# Covering the helical face of an ArsR family regulator

The binder in this run covers a largely nonpolar surface of an ArsR family transcriptional regulator from Actinomycetes. Two stretches of the target, mostly helical, form that surface, with leucines, alanines and a phenylalanine in the middle and prolines and charged side chains around the rim. The binder has 67 residues and meets the target mainly through its first two helices.

Target sequence: MAINHEGGRCVSADVAAGIPPAVALFHSLADETRLRIVQRLARGEARVVDLTAELGLAQSTVSKHLACLRDCGLVDYRAEGRQSFYALVRPELMDLLAATEQLLSATGHAVALCPVHGPGQ

Starting binder: SAEDQIRRVFRAMEDLAEDILDSSGMSDDDKEEQRKLLIEAMEEFFKFLVDDREVLRLFRELAKEES

Predicted complex (target, then binder):
């Protein structure tokens, strides 16, 4: 069984506890570290080593969050040799990130959810 | 306007949730049963994304219209 109380919920743990899948989805996205990983993958695919270097996270932390994101159907990977390149696989999630960025910009807040559209990297 | 953009975020959350539900093999009856709980989960996630009292108030108003 995956994560209890360790920086957000994993969809598989929530489903095992009887929480509906769509509800568990939004619970899983409400994690700062997991959302940072999602934001990075919105710019393009990445390996675990890329995410650890760019986000300053431990490999075990990145792997754990990717497993949770994959379990909820938000990410998947393609194998290339011995490397796995993770990517976002739901256009709806990309739409959500873009819509949120536009809302934050319109209300005068700087947006960090979609770095491609942010106020300047 | 801010209201239009909040509506777009709400719609995007619904689209994402619907896509996940369709992928799960869940029946139409089970999907309908989830809608009330979904609204609460969407609001909690929205608060996590946008810590703005006025924006959250408008989101809640839109959520009432959809329920």
């Amino acid at each position: 069984m995956a994560i209890n109380h360790e920086g957000g919920r994993c969809v598989s743990a929530d489903v095992a506890a009887g929480i509906p899948p769509a509800v568990a989805l939004f619970h899983s996205l409400a994690d700062e570290t997991r959302l940072r990983i999602v934001q990075r993958l919105a710019r393009g695919e990445a390996r675990v080593v890329d995410l650890t270097a760019e986000l300053g996270l431990a490999q075990s932390t990145v792997s754990k969050h990717l497993a949770c994101l994959r379990d909820c159907g938000l990410v998947d990977y393609r194998a290339e040799g011995r490397q796995s390149f993770y990517a976002l696989v739901r256009p709806e999630l990309m739409d959500l990130l873009a819509a949120t960025e536009q809302l934050l910009s319109a209300t005068g807040h700087a947006v960090a959810l979609c770095p491609v559209h942010g106020p300047g990297q | 306007s801010a209201e239009d953009q909040i509506r777009r975020v709400f719609r995007a959350m619904e689209d994402l949730a619907e896509d996940i539900l369709d992928s799960s093999g869940m029946s139409d009856d089970d999907k309908e049963e989830q809608r009330k709980l979904l609204i609460e989960a969407m609001e909690e996630f929205f608060k996590f994304l946008v810590d703005d009292r006025e924006v959250l108030r408008l989101f809640r108003e839109l959520a009432k219209e959809e329920s």

Every structure and every change in binding described here is computed, and none has been measured. Each trial makes one or two swaps in the incumbent, the best design so far, and is compared with it.

## V9T + S23R

Does V9T + S23R make the binder stick better to the target? No, it makes predicted binding worse.

In the binder's first helix, V9 rests against the target's A99 and L103. Threonine trades that packing for a hydrogen bond to the backbone of A99. Farther along, binder S23 hydrogen-bonds to target R90, and arginine replaces this bond with a contact between like charges. Either change could account for the loss.

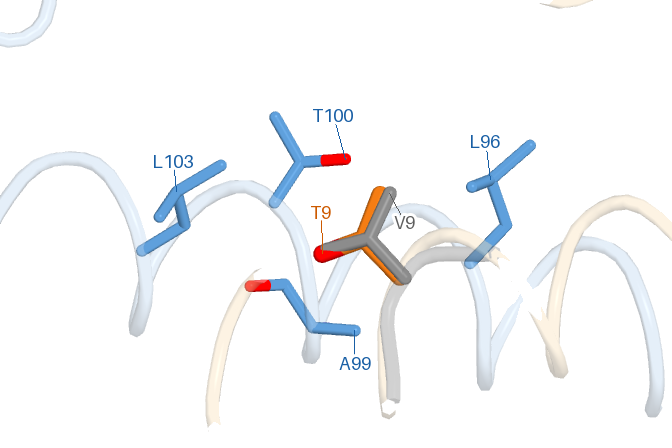
V9T beside target L96, A99, T100 and L103, with the old side chain in gray, the new one in orange and target residues in blue. These views use one predicted model apiece and draw its polar contacts as dashes; the text counts only contacts that most of the models share.

## L16A

Can you tell whether L16A improves affinity? Predicted affinity drops sharply.

Binder L16, in the first helix, fits among the target's L25, E92 and L93. With alanine there, the binder can no longer be placed reliably on the target. A methyl group probably leaves empty the space that leucine fills.

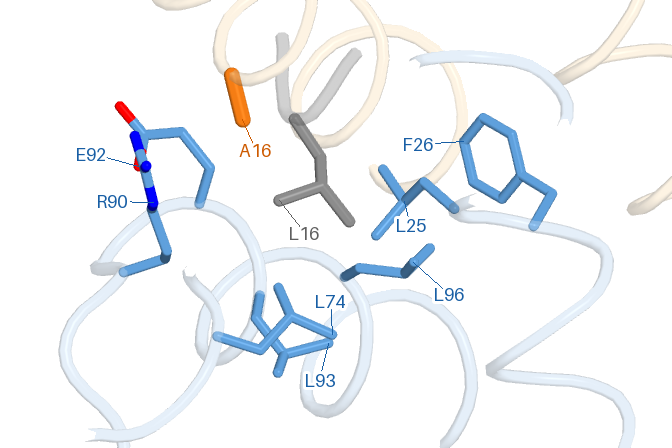
L16A, overlaid on the earlier design's pose, near target L25, F26, E92 and L93.

## Q34M + F48L

Would Q34M + F48L leave the binder binding any differently? Yes, far more weakly, by prediction.

Both swaps are in the binder's second helix, where Q34 touches target P20 and the F48 ring lies across target A30, D31, E32 and L35. The variant has no dependable bound arrangement. Leucine may be too small to replace that broad ring, though Q34M could share the blame.

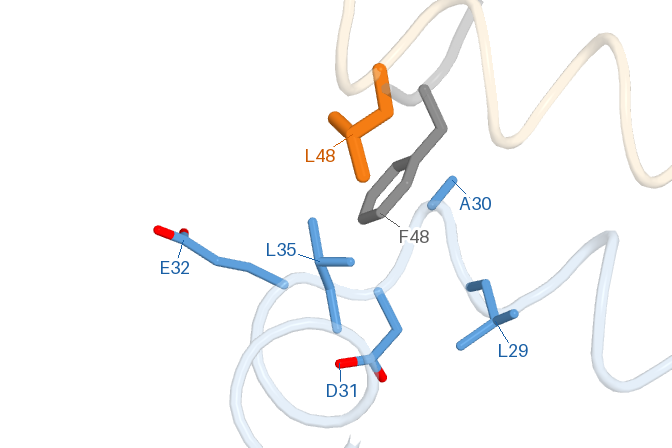
F48L beside target L29, A30, D31, E32 and L35.

## V9A + F48N

Does V9A + F48N help the binder hold on? No, it makes computed binding much worse.

Alanine shortens the binder side chain that meets target A99 and L103, while asparagine puts a small polar group in place of the binder's F48 ring. No trustworthy complex emerges. Both swaps remove nonpolar surface, a likely cause that we cannot divide between them.

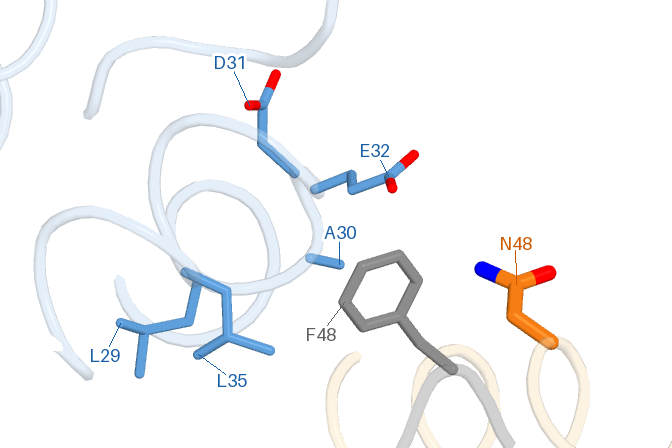
F48N, overlaid on the earlier design's pose, near target A30, D31, E32 and L35.

## L16A + F45Y

Does affinity improve with L16A + F45Y? No, modelled affinity falls steeply.

Binder F45, in the second helix, nestles against the target's F26, L29 and A30, and tyrosine adds a hydroxyl to this nonpolar setting. The binder's placement becomes uncertain. Since L16A does that by itself, we learn little about the tyrosine.

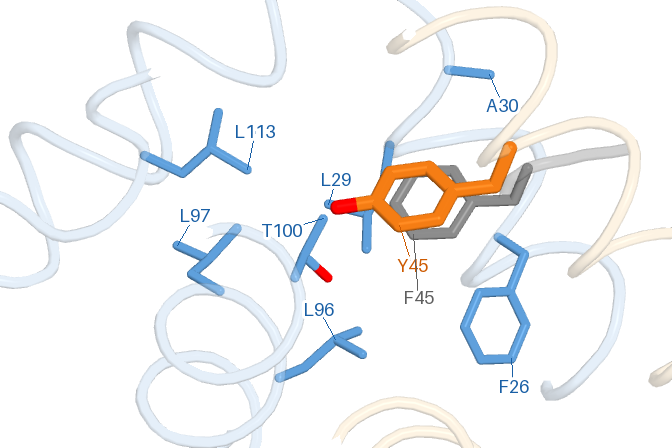
F45Y among target F26, L29, A30, L96 and T100.

## A12W + F45W

Would A12W + F45W change how the binder binds? Yes, it is expected to bind far more weakly.

A12, in the binder's first helix, sits against target L96, and binder F45 already adjoins target F26. With tryptophan at both positions, the binder finds no convincing fit. Crowding is a plausible reason, at either site or both.

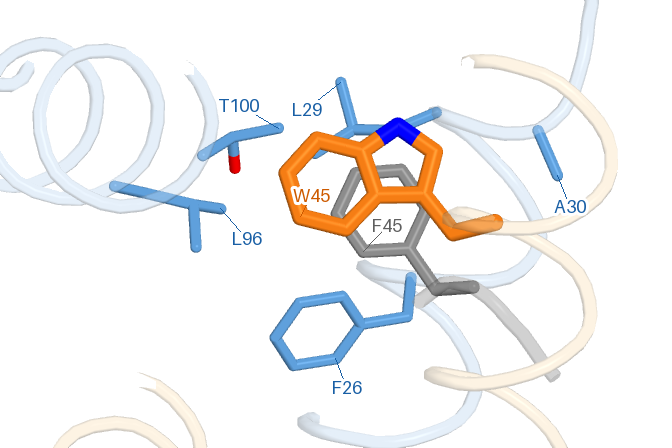
F45W beside target F26, L29, A30, L96 and T100.

## D19A + M26Y

Does D19A + M26Y make the binder stick better? Yes, it improves predicted binding.

D19, in the binder's first helix, forms a salt bridge with target R90 but also lies near the negative charge of target E92. Alanine gives up the R90 contacts and keeps touching E92 without the repulsion. In the binder's following loop, M26 touches target P21, whereas tyrosine covers both P20 and P21, as suits a flat ring against prolines. Binder S24 also gains target P21, and binder F45 gains target L35. Either swap may be responsible, and both pass into the new incumbent.

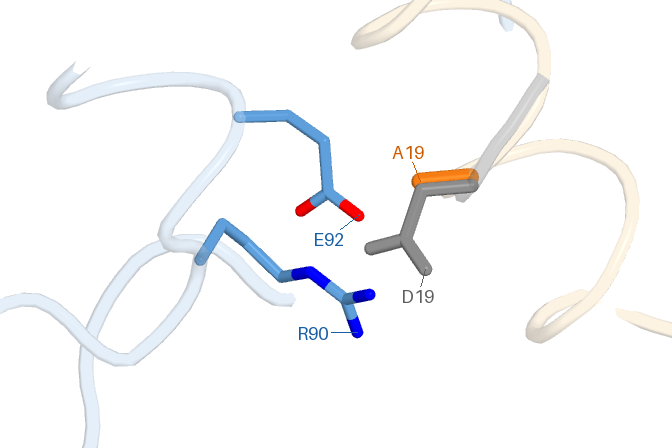
D19A beside target R90 and E92.

## R8K + A19V

What would you say of R8K + A19V: does it raise affinity? No, computed affinity is about steady.

In the binder's first helix, R8 only grazes target A99 and Q102, and lysine still grazes A99. Valine at binder position 19 keeps target E92 and reaches R90 too. These rim positions seem tolerant of modest changes. The incumbent stays.

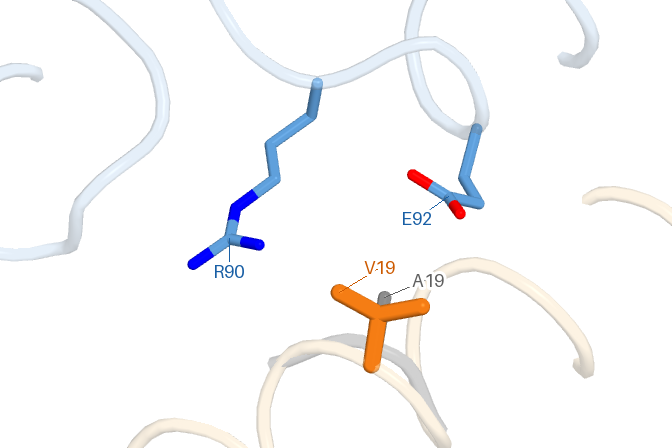
A19V beside target R90 and E92.

## S23E

Would S23E leave binding any different? No, it is predicted to be essentially the same.

In this incumbent, binder S23 only brushes target R90, and glutamate forms a salt bridge with it. An exposed ion pair may gain little because water already solvates both charges well. The swap is not kept here.

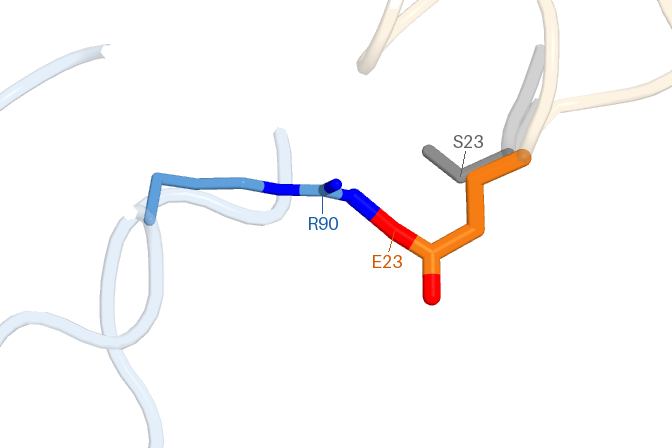
S23E beside target R90.

## L16A

Does L16A, made on the present incumbent, help the binder stick? No, it makes modelled binding much worse.

This time we can see what goes missing. Binder L16 touches target L25, F26, E92 and L93, while alanine retains only E92. Binder F45 also loses target L35, although binder I20 picks up target R90. The leucine's reach into the nonpolar patch appears to be what counts.

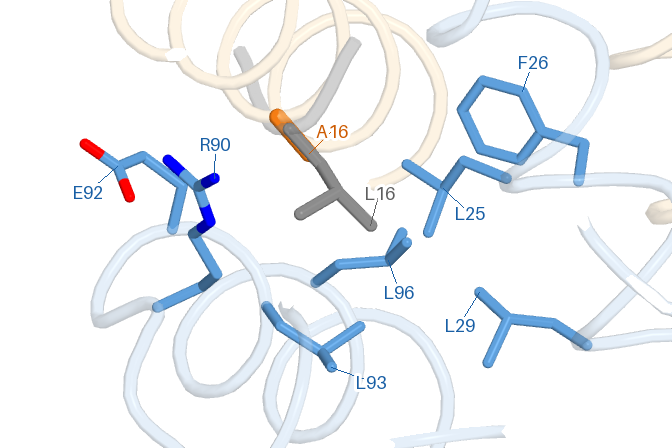
L16A near target L25, F26, E92 and L93.

## L21M

Can you say whether L21M improves affinity? Yes, predicted affinity improves.

L21, late in the binder's first helix, touches target P21 and A22, while methionine touches only A22. Its flexible, unbranched chain might fit more comfortably, but the contacts do not explain the gain. L21M joins the incumbent.

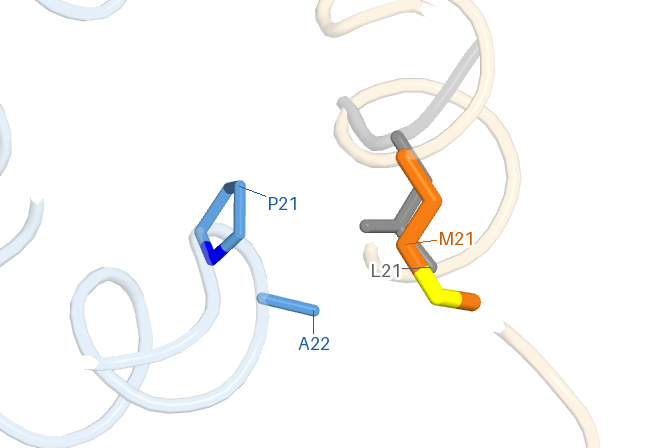
L21M beside target P21 and A22.

## I6S + L37I

Would I6S + L37I alter the binder's hold? Yes, it is computed to bind more weakly.

I6, early in the binder's first helix, leans on target L103, which serine scarcely reaches. In the second helix, isoleucine at 37 makes firmer contact with target V23 than leucine does. Binder L16 gains target F26, and binder L49 shifts from target L113 to T100. Uncovering L103 may outweigh the gains, though neither swap is tested alone.

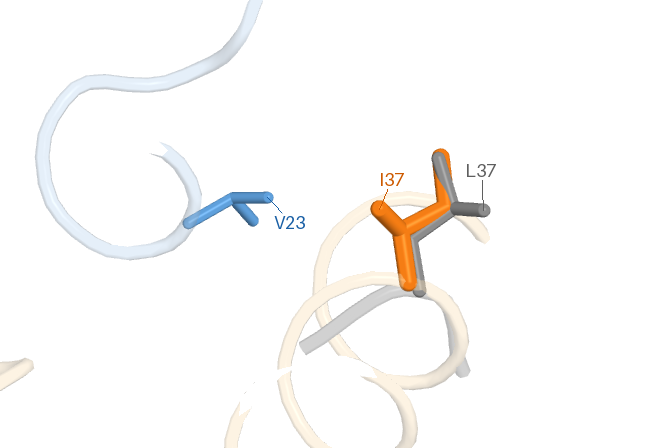
L37I beside target V23.

## I6A + F48Y

Does I6A + F48Y make the binder stick better? No, it makes predicted binding much worse.

Alanine at binder position 6, like serine, hardly reaches target L103. Tyrosine at binder position 48 keeps target A30, E32 and L35 but loses D31, and binder F45 loses target A30. The hydroxyl may unsettle the fit of the two rings, but the shortened side chain at 6 is also a suspect.

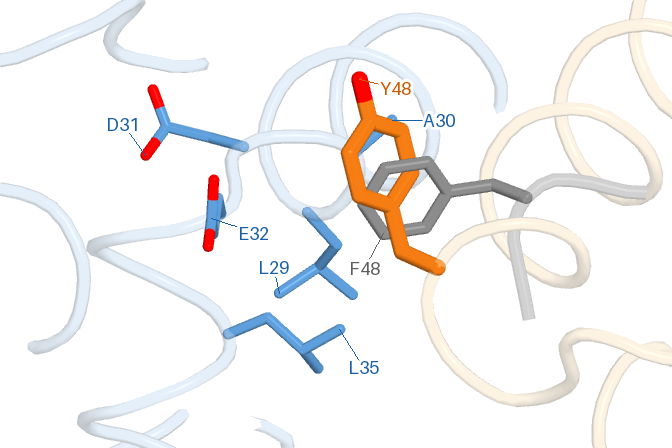
F48Y beside target L29, A30, D31, E32 and L35.

## I20L + F45H

Does affinity rise with I20L + F45H? No, expected affinity plunges.

I20, in the binder's first helix, meets target P21 and L25, and leucine changes its branching. Histidine puts a smaller, polar ring where binder F45 meets target F26, L29, A30 and L35. The resulting complex is too uncertain to read. Burying polar nitrogens seems the likelier problem, but I20L cannot be cleared.

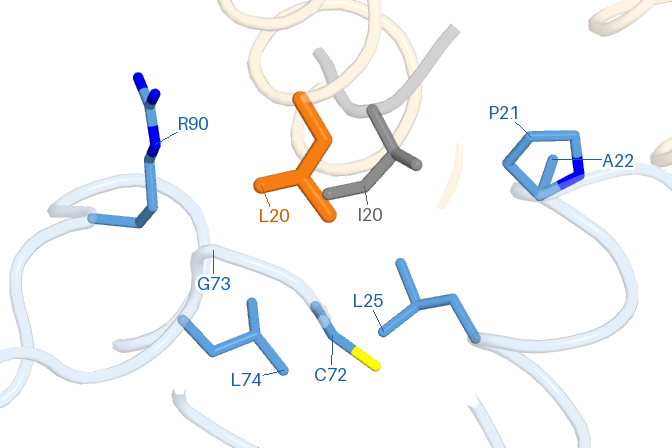
I20L near target P21, A22, L25 and R90.

## S23E + L56Q

Would S23E + L56Q leave the binder binding any differently? Yes, more strongly, by prediction.

Glutamate at binder position 23 turns a hydrogen bond with target R90 into a salt bridge. Position 56, in the binder's third helix, has no lasting target contact with either side chain. The packing also shifts: binder L16, I20 and L37 gain target F26, A22 and V23, respectively, while binder L16, F48 and L49 lose target L93, L35 and L113.

S23E alone makes little difference on the earlier incumbent, so the gain could involve L56Q, the presence of binder M21, or the combination. Both swaps are carried forward.

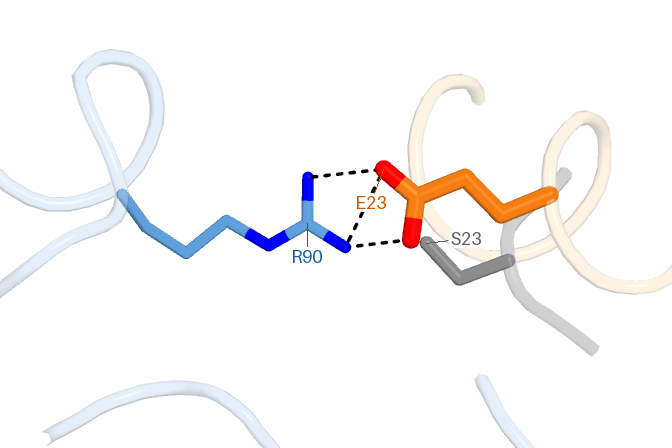
S23E beside target R90.

## L37E + L38V

Does L37E + L38V tighten the binder's grip? No, modelled binding stays roughly where it is.

In the binder's second helix, glutamate at 37 keeps target V23 and adds P20, while valine at 38 keeps target A22 but loses F26. Binder L16 also loses F26, and binder I20 loses A22. In exchange, binder A17 and A41 gain target F26 and binder F48 regains target L35. Neighbors seem to compensate, and the incumbent stands.

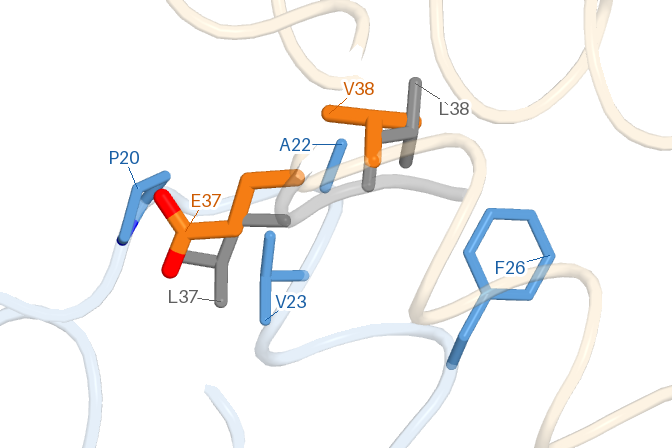
L38V and L37E beside target P20, A22, V23 and F26.

## D15R + E23A

Can you tell whether D15R + E23A improves affinity? Predicted affinity is about steady.

Position 15, in the binder's first helix, only skims target E92 as either aspartate or arginine. Alanine at binder position 23 removes the salt bridge to target R90. Binder L16 regains target L93 and binder M21 gains target P20 and P21, while binder I20 loses target A22. The bridge appears dispensable, unless the other changes mask its loss. Neither swap is kept.

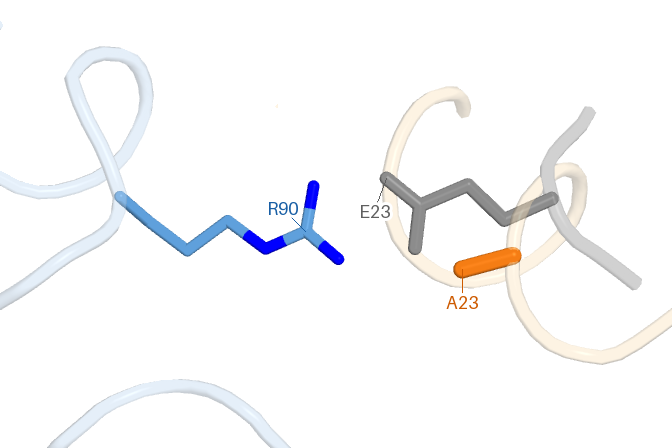
E23A beside target R90.

## What this target wants from a binder

The best design carries D19A + L21M + S23E + M26Y + L56Q. It is predicted to bind far better than the starting binder, and its computed interface is a confident one.

Final binder: SAEDQIRRVFRAMEDLAEAIMDESGYSDDDKEEQRKLLIEAMEEFFKFLVDDREVQRLFRELAKEES

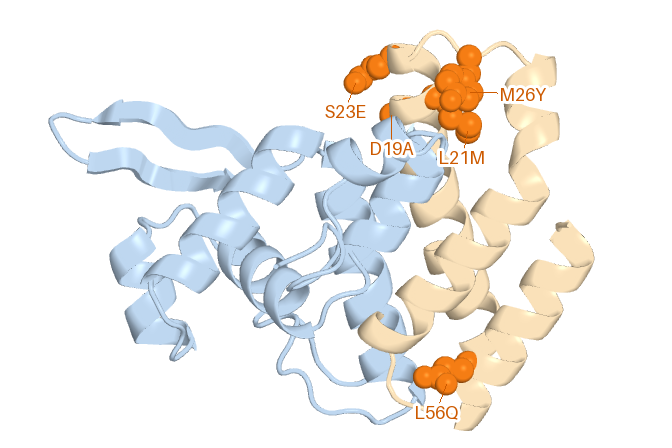
The whole final complex, with the target in pale blue, the binder in pale orange and the side chains that differ from the start as orange spheres.

The predictions favor a well-filled nonpolar center. The clearest case is leucine at binder position 16, reaching target L25 and F26. They also favor phenylalanine at 45, against target F26, L29, A30 and L35, and at 48, across target A30, D31 and E32. Binder I6 and V9 cover target L103 with branched nonpolar side chains. The evidence for 6, 9, 45 and 48 is less direct, since they change only in paired swaps.

The predicted gains come from the periphery. They favor methionine at binder position 21, and a small uncharged residue at 19 together with tyrosine at 26, beside the target's prolines. Glutamate at 23 with glutamine at 56 also helps, though a salt bridge to target R90 shows no clear benefit by itself.

The predictions argue most firmly against shrinking binder L16 to alanine. They also caution against trimming the side chains over target L103, replacing either phenylalanine, forcing tryptophans into the center, and placing a positive charge next to target R90.